A tryptophan on one of the target's helices stood out at this site, ringed by side chains from a 65-residue minibinder. The target was a GNAT family acetyltransferase from Curtobacterium.

Its sequence was: MIFETERPGAGRADAIVRAYLTEVASRWYGRAATSAEVDRAMLDEPFDDLQGDSGLFVVAVDGGAAIACAGVRFVRDVGELTKVFTLPEHRGRGIGSALLRHVEGRCRARGITSLRLDTRAELVEACALYERLRFVRVAPFNADPYSDRWYAKPLRGA

The binder began as: GVFYPNDDLLDYFIYKQVKKALVGVDPKGLSQEEFRRIVEEEPGGALTEENFARAWKLYKRYFAQ

The two are predicted to dock like this:
Amino acid sequence: MIFETERPGAGRADAIVRAYLTEVASRWYGRAATSAEVDRAMLDEPFDDLQGDSGLFVVAVDGGAAIACAGVRFVRDVGELTKVFTLPEHRGRGIGSALLRHVEGRCRARGITSLRLDTRAELVEACALYERLRFVRVAPFNADPYSDRWYAKPLRGA
Amino acid sequence: GVFYPNDDLLDYFIYKQVKKALVGVDPKGLSQEEFRRIVEEEPGGALTEENFARAWKLYKRYFAQ
């Protein structure tokens, strides 16, 4: 398993996001989602800014295929984690932990001084993962009505 | 951005579908029948009862106030 930076818009980056959206859209419609329905879902969750000066998108690759991903959106010297997920058949292998440690290293090298994320408190396994990685609870830094828990992790002075 | 390792992301997807369906609609005080009509007008058509129940719970939690 290797971690690679991938540009949104093609290749493994689009493939893993499309795989996630195909799965959840098909469950929503109660049938296989059409390619047009998945295209619309991709447009509703844009991630093309996760590259260059505005962000970073990293995939975990196993056997030539992306099996997990994590994105970071840069807001000045802060990195906002987004699109953190592992395909269901690859869960329980410590991939999320390893991927986020790799992303931290990349963010430090880029001069990012802290990471932050928002989530839901009911997602106990995700919250436990972030806390094991030394993220701490913080006050809300956005007004996303779906989120009810906010975390941050300083990257300087380690 | 609210993707999570090891989490089922269906509810997040449904939340966004409900939010999109309510664009241009006063979301306060919809009956269950009114809500069903609004969410089932999308191109996908009628929902399974399980998914409608999930959408209704998310509507009450996030949009009904």

Nothing here was measured: a model predicted the structures, and each outcome came from comparing its assessments of their interfaces.

That tryptophan was the target's W28. The binder's first helix lay against it and reached across to the target's Y146, its third helix touched both, and its opening loop ran past the target's V84. This design served as the current lead until a variant improved on it.

We began with Y62R, in the binder's third helix, where the tyrosine hydrogen-bonded to the target's R120 and rested on P145 and Y146. By the model, the variant was less likely to bind. The arginine formed a salt bridge with the target's D148 but brought positive charge near R120, which, along with losing the ring, may have outweighed that gain.

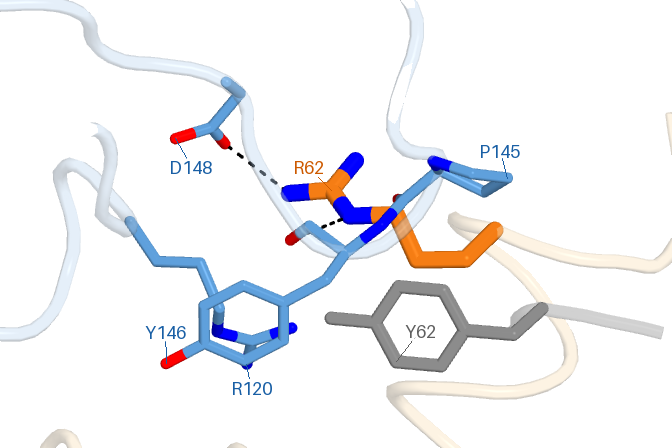
Y62R is shown beside the target's R120, P145, Y146 and D148, with the old side chain gray, the new one orange and target residues blue. Dashes in these pictures mark polar contacts in a single prediction; the text counts only contacts that most of the models share.

F13N changed a first-helix phenylalanine nestled among the target's L21, V24, A25 and W28. Predicted binding became far less likely, and the model could not place the binder with confidence. A small polar amide was presumably a poor cover for this hydrophobic patch.

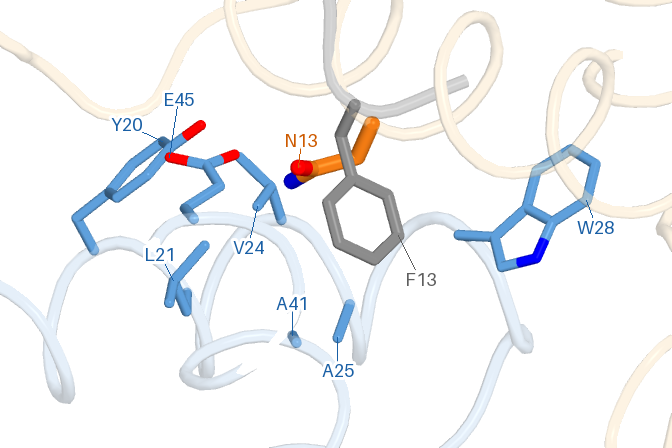
F13N is laid onto the earlier pose, among the target's L21, V24, A25 and W28.

Next door, Y12D replaced a tyrosine that touched the target's Y146 and hydrogen-bonded to it through the backbone. The modelled chance of binding was about the same, and the edit was not kept. Aspartate still touched Y146, suggesting that the binder's ring was dispensable here.

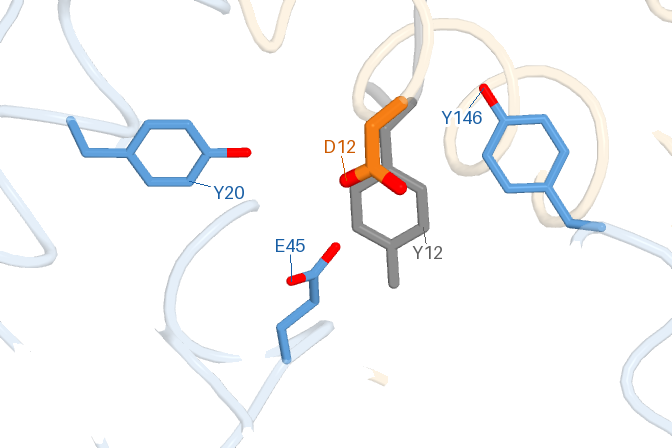
Y12D appears with the target's Y20, E45 and Y146.

Q17F and Y62M came together, altering a first-helix contact with the target's W28 and the tyrosine beside its R120, P145 and Y146. The model judged this variant less likely to bind. The pose shifted, and F17 still met W28, but M62 kept only Y146. Losing the tyrosine was again a plausible cost, though neither edit was tested alone.

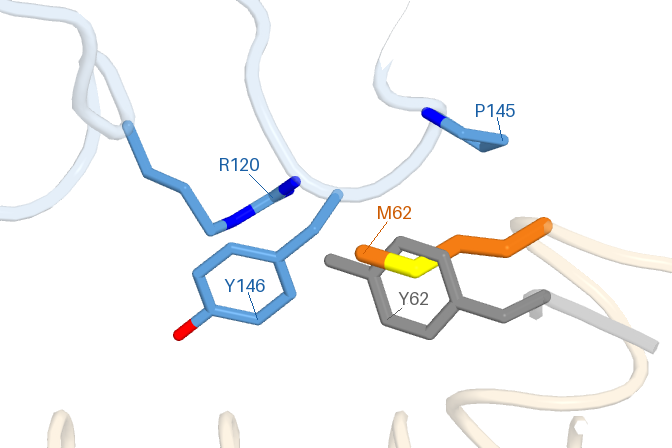
Y62M is drawn against the target's R120, P145 and Y146.

In the opening loop, F3D was paired with Y4F. F3 had touched the target's Y20 and K83 through F85, while Y4 met T119, L123 and A126 and shared a backbone hydrogen bond with V84. Binding came out about as likely in the model, so the current lead stayed. D3 reached the target's R91 and G92, and F4 its V84, A126 and L129, apparently trading one set of contacts for another.

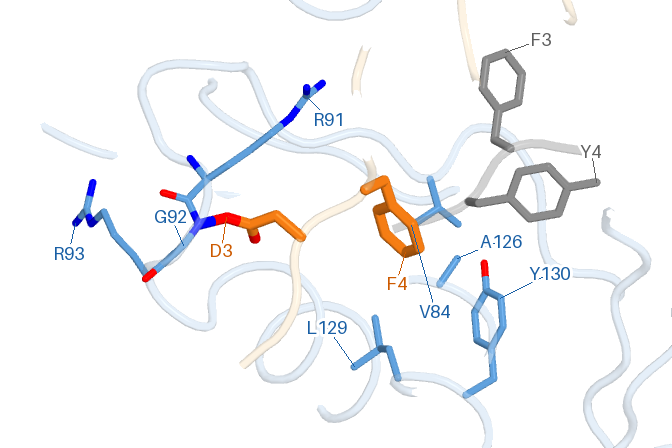
Y4F and F3D are shown near the target's V84, R91, G92 and L129, with the old binder laid onto the new pose.

Another variant combined F3L, at that same loop position, with L10Y and E42A. In the first helix, L10 had leaned on the target's R27 and W28; the binder's E42, in the second, had no lasting partner. The predicted likelihood of binding hardly moved, and none was retained. L3 met the target's V84 and Y130, Y10 added V24 and a hydrogen bond to W28's backbone, and A42 stayed unengaged. Gains and losses may have cancelled.

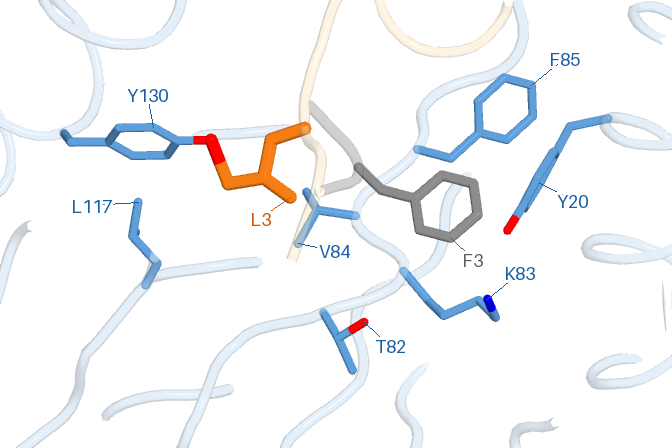
F3L sits among the target's Y20, K83, V84, F85 and Y130.

Then came Y4A, N6Q and L10F. Y4 had its backbone bond to the target's V84, N6 touched its R91, and L10 its R27 and W28. This variant was more likely to bind, by the model, and became the current lead. A4 only grazed the target, but Q6 hydrogen-bonded to its E23 and F10 spread across V24, R27 and W28. The binder's D7 also paired with R27. Broader coverage of that target helix may have helped, though no single edit could take the credit.

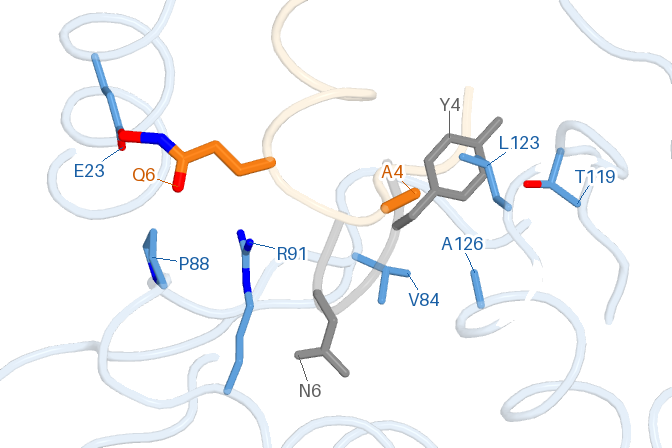
Y4A and N6Q appear with the target's E23, V84, R91 and L123.

G1S and P5D changed loop residues that only brushed the target, near its D118 and R91 respectively. The model found binding more likely, and both edits were carried forward. S1 hydrogen-bonded to the target's D118 and S147, while D5 remained peripheral. The binder's V2 now settled on the target's V84 and made backbone hydrogen bonds to D118 and T119, suggesting a better anchored chain end.

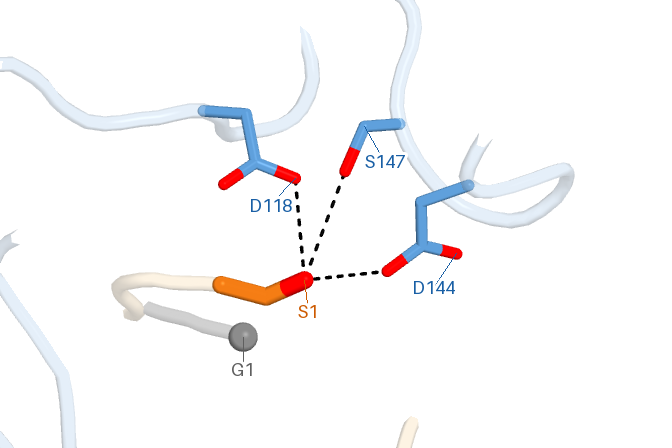
G1S is shown beside the target's D118, D144 and S147.

I14Y altered a first-helix isoleucine resting on the target's W28. The result was far less likely to bind, according to the model. The tyrosine kept W28 and hydrogen-bonded to the backbone of the target's R27, but the binder's F10 and N51 both lost their packing against W28. The larger ring probably crowded its neighbours.

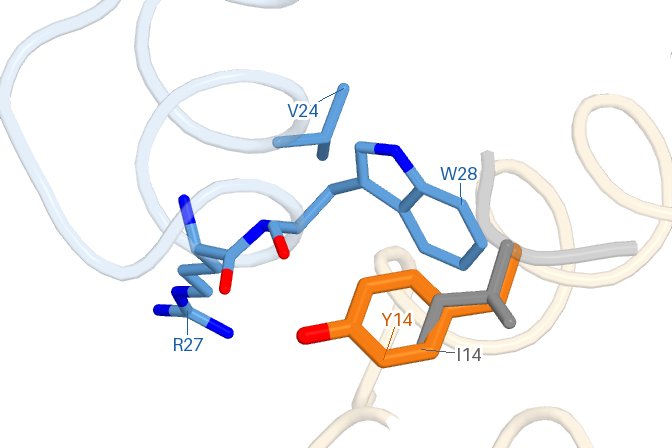
I14Y is drawn with the target's V24, R27 and W28.

D8E and F10L edited an aspartate touching the target's L123 and the ring spanning its V24, R27 and W28. Together they made predicted binding less likely. Both new side chains kept the same partners, so the contacts did not explain the decline.

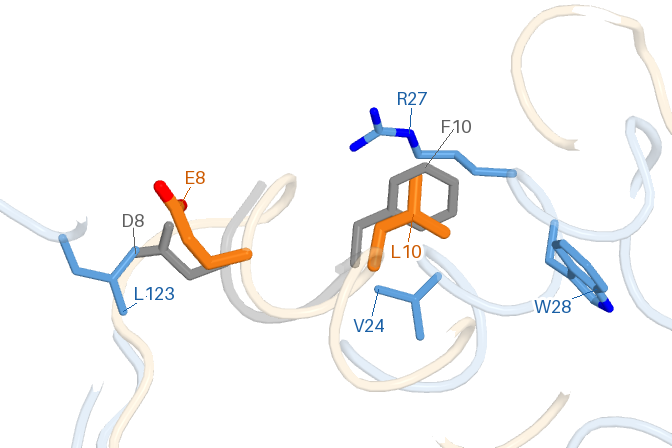
F10L and D8E appear alongside the target's V24, R27, W28 and L123.

D7T, D11Y and F13W all fell in the first helix. D7 had a salt bridge to the target's R27, D11 skimmed its Y146, and F13 covered V24, A25 and W28. The modelled chance of binding dropped sharply. T7 lost the bridge, Y11 stayed marginal, and W13 additionally reached the target's L21 and A41. Either the missing charge or excess bulk could have been responsible.

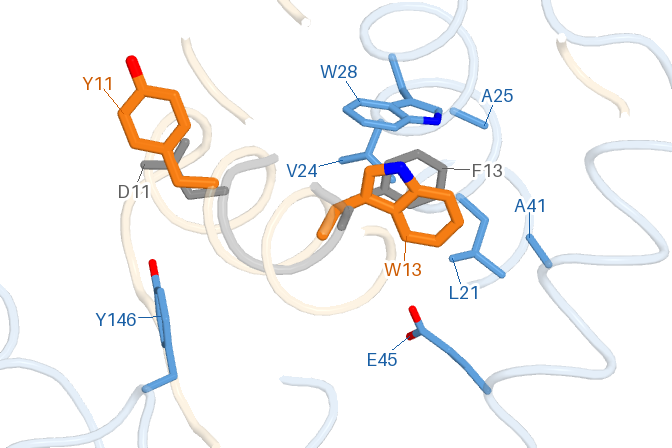
F13W and D11Y are shown with the target's L21, V24, W28, A41 and Y146.

D7F, D8T and F13Q replaced the binder's partners for the target's R27, L123 and the patch around V24. By the model, binding was far less likely, and no reliable arrangement emerged. A polar amide at position 13 echoed F13N, although the accompanying edits may have contributed.

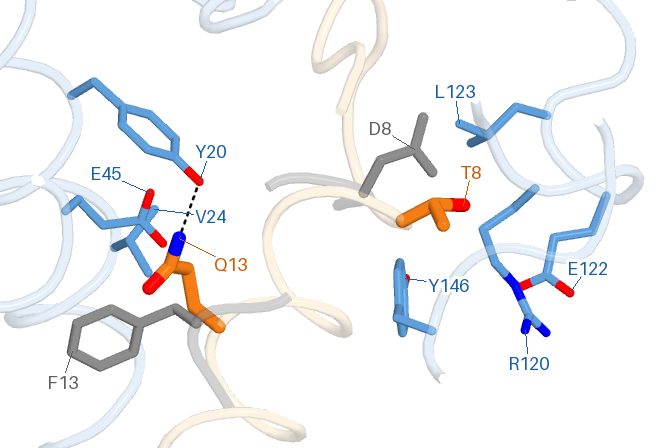
F13Q and D8T are drawn near the target's Y20, V24, E45 and L123.

In the third helix, N51L changed an asparagine that touched the target's W28 and hydrogen-bonded to the backbone of R27 and W28. The model rated the variant less likely to bind. Leucine preserved the packing, but its side chain could not form those hydrogen bonds, which was the probable cost.

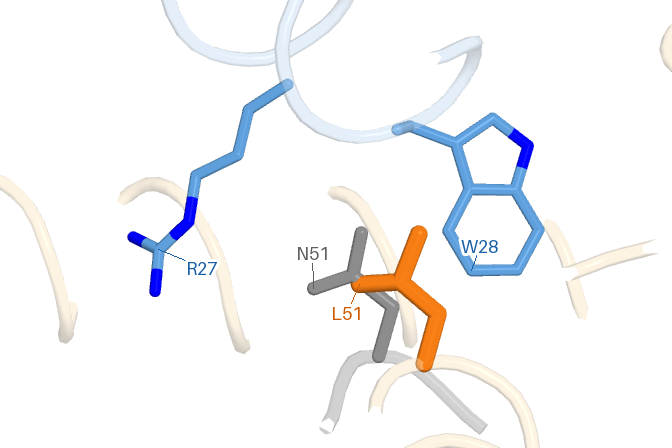
N51L sits beside the target's R27 and W28.

S1R, Q6S and F10L arrived together. S1 had bonded to the target's D118 and S147, Q6 rested on its E23, and F10 spanned V24, R27 and W28. Binding became less likely in the prediction. R1 gained salt bridges to the target's D118 and D144, yet S6 made only glancing contact and L10 lost W28. Perhaps the new charge pairs could not repay the lost packing.

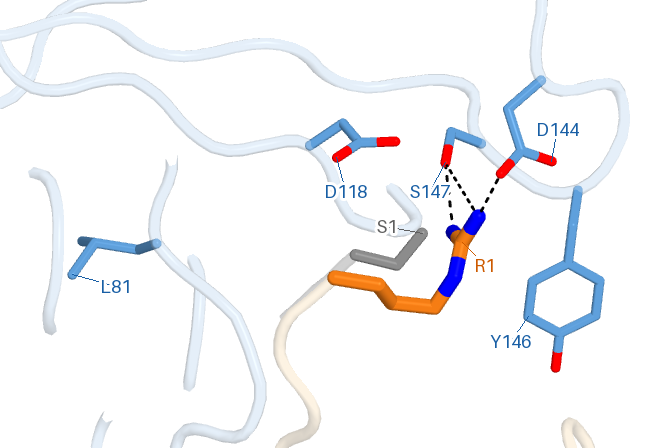
S1R appears with the target's D118, D144, Y146 and S147.

P43K changed a second-helix proline that had no persistent contact with the target. This variant was more likely to bind, by the model, and took over as the current lead. The lysine lay against the target's W28 and Y29, and the binder's V39 also reached W28. Lysine's long hydrocarbon stem plausibly suited those rings, and removing proline may have let the helix adjust.

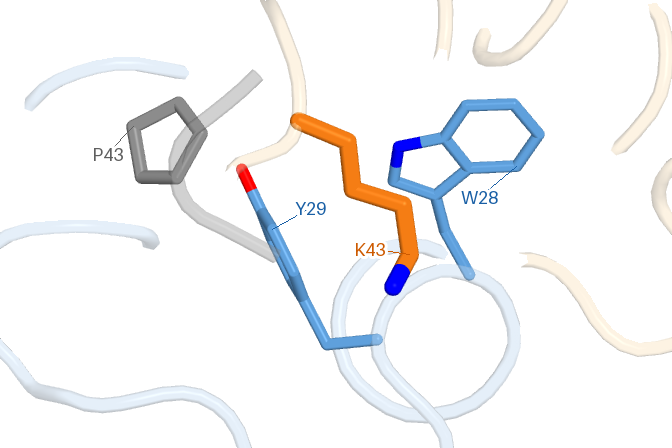
P43K is shown by the target's W28 and Y29, with the old binder laid onto the new pose.

L58Y replaced a third-helix leucine that scarcely reached the target's Y146. The computed likelihood of binding fell. The tyrosine did settle against Y146, but the binder's A55 lost the target's W28 and its R61 lost a salt bridge to the target's D148, as if the bulkier ring had nudged the helix away.

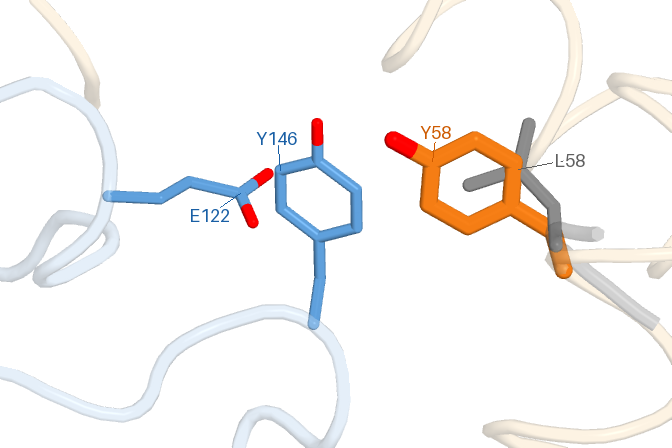
L58Y is drawn with the target's E122 and Y146.

F3I and D7E changed a loop residue now only skimming the target's V84, L123 and Y146, and the aspartate paired with its R27. The model left the odds of binding essentially unchanged, and neither edit was adopted. I3 remained marginal and E7 kept the salt bridge, suggesting that either acid could serve.

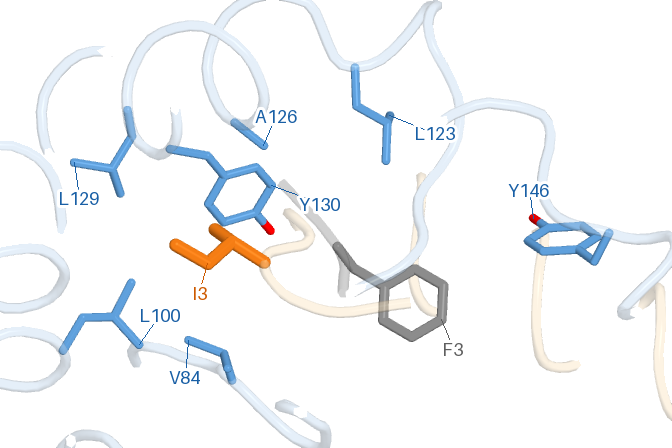
F3I appears among the target's V84, L123, Y130 and Y146.

V2L was combined with Y12M. V2 had touched the target's V84 and Y130 while its backbone bonded to D118 and T119; Y12 lay against the target's E45 and Y146. The pair was less likely to bind, the model indicated. L2 kept its packing but lost the backbone bonds, and M12 kept only packing against Y146. Since Y12D had been tolerated earlier, a dislodged loop was a reasonable but unproven explanation.

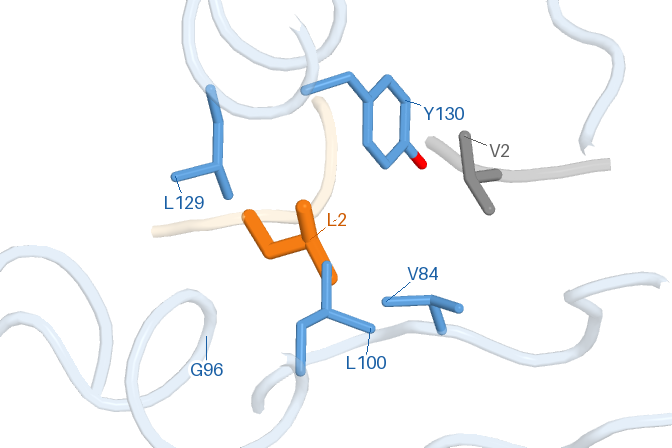
V2L is shown near the target's V84, L129 and Y130, with the old binder laid onto the new pose.

The best design overall carried G1S, Y4A, P5D, N6Q, L10F and P43K. By the model, it was far more likely to bind than the start, and its interface was predicted with confidence.

Its sequence was: SVFADQDDLFDYFIYKQVKKALVGVDPKGLSQEEFRRIVEEEKGGALTEENFARAWKLYKRYFAQ

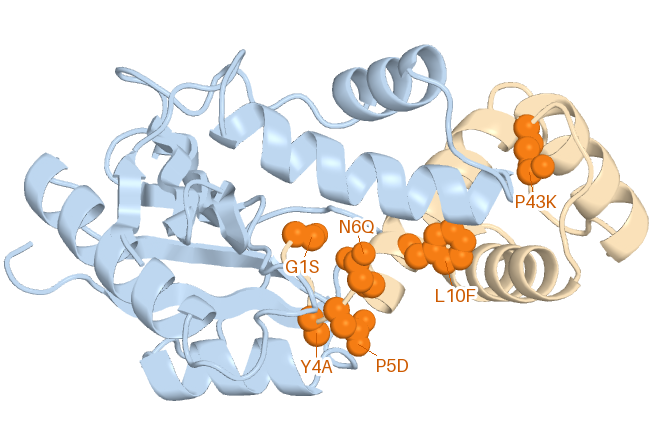
The whole final complex shows the target in pale blue and the binder in pale orange, with side chains that differ from the start as orange spheres.

So what did this target want? The predictions favored a close-fitting collar around its W28 and V24: phenylalanines at binder positions 10 and 13, a compact isoleucine at 14, a long lysine at 43, and an asparagine at 51 to hydrogen-bond with the target's backbone. Beyond that, they favored an acid at binder position 7 facing the target's R27, a tyrosine at 62 against its P145 and Y146, and a small serine and valine to anchor the binder's tip near the target's S147 and D118. The preferences at positions 1, 2, 7 and 10 rested on combined edits, and position 3 appeared tolerant.

The changes to avoid, by these predictions, were a polar amide at binder position 13, bulky rings at 14 or 58 and possibly tryptophan at 13, and a purely hydrophobic replacement at 51. A new contact was a poor bargain when it cost the binder its packing around the target's W28.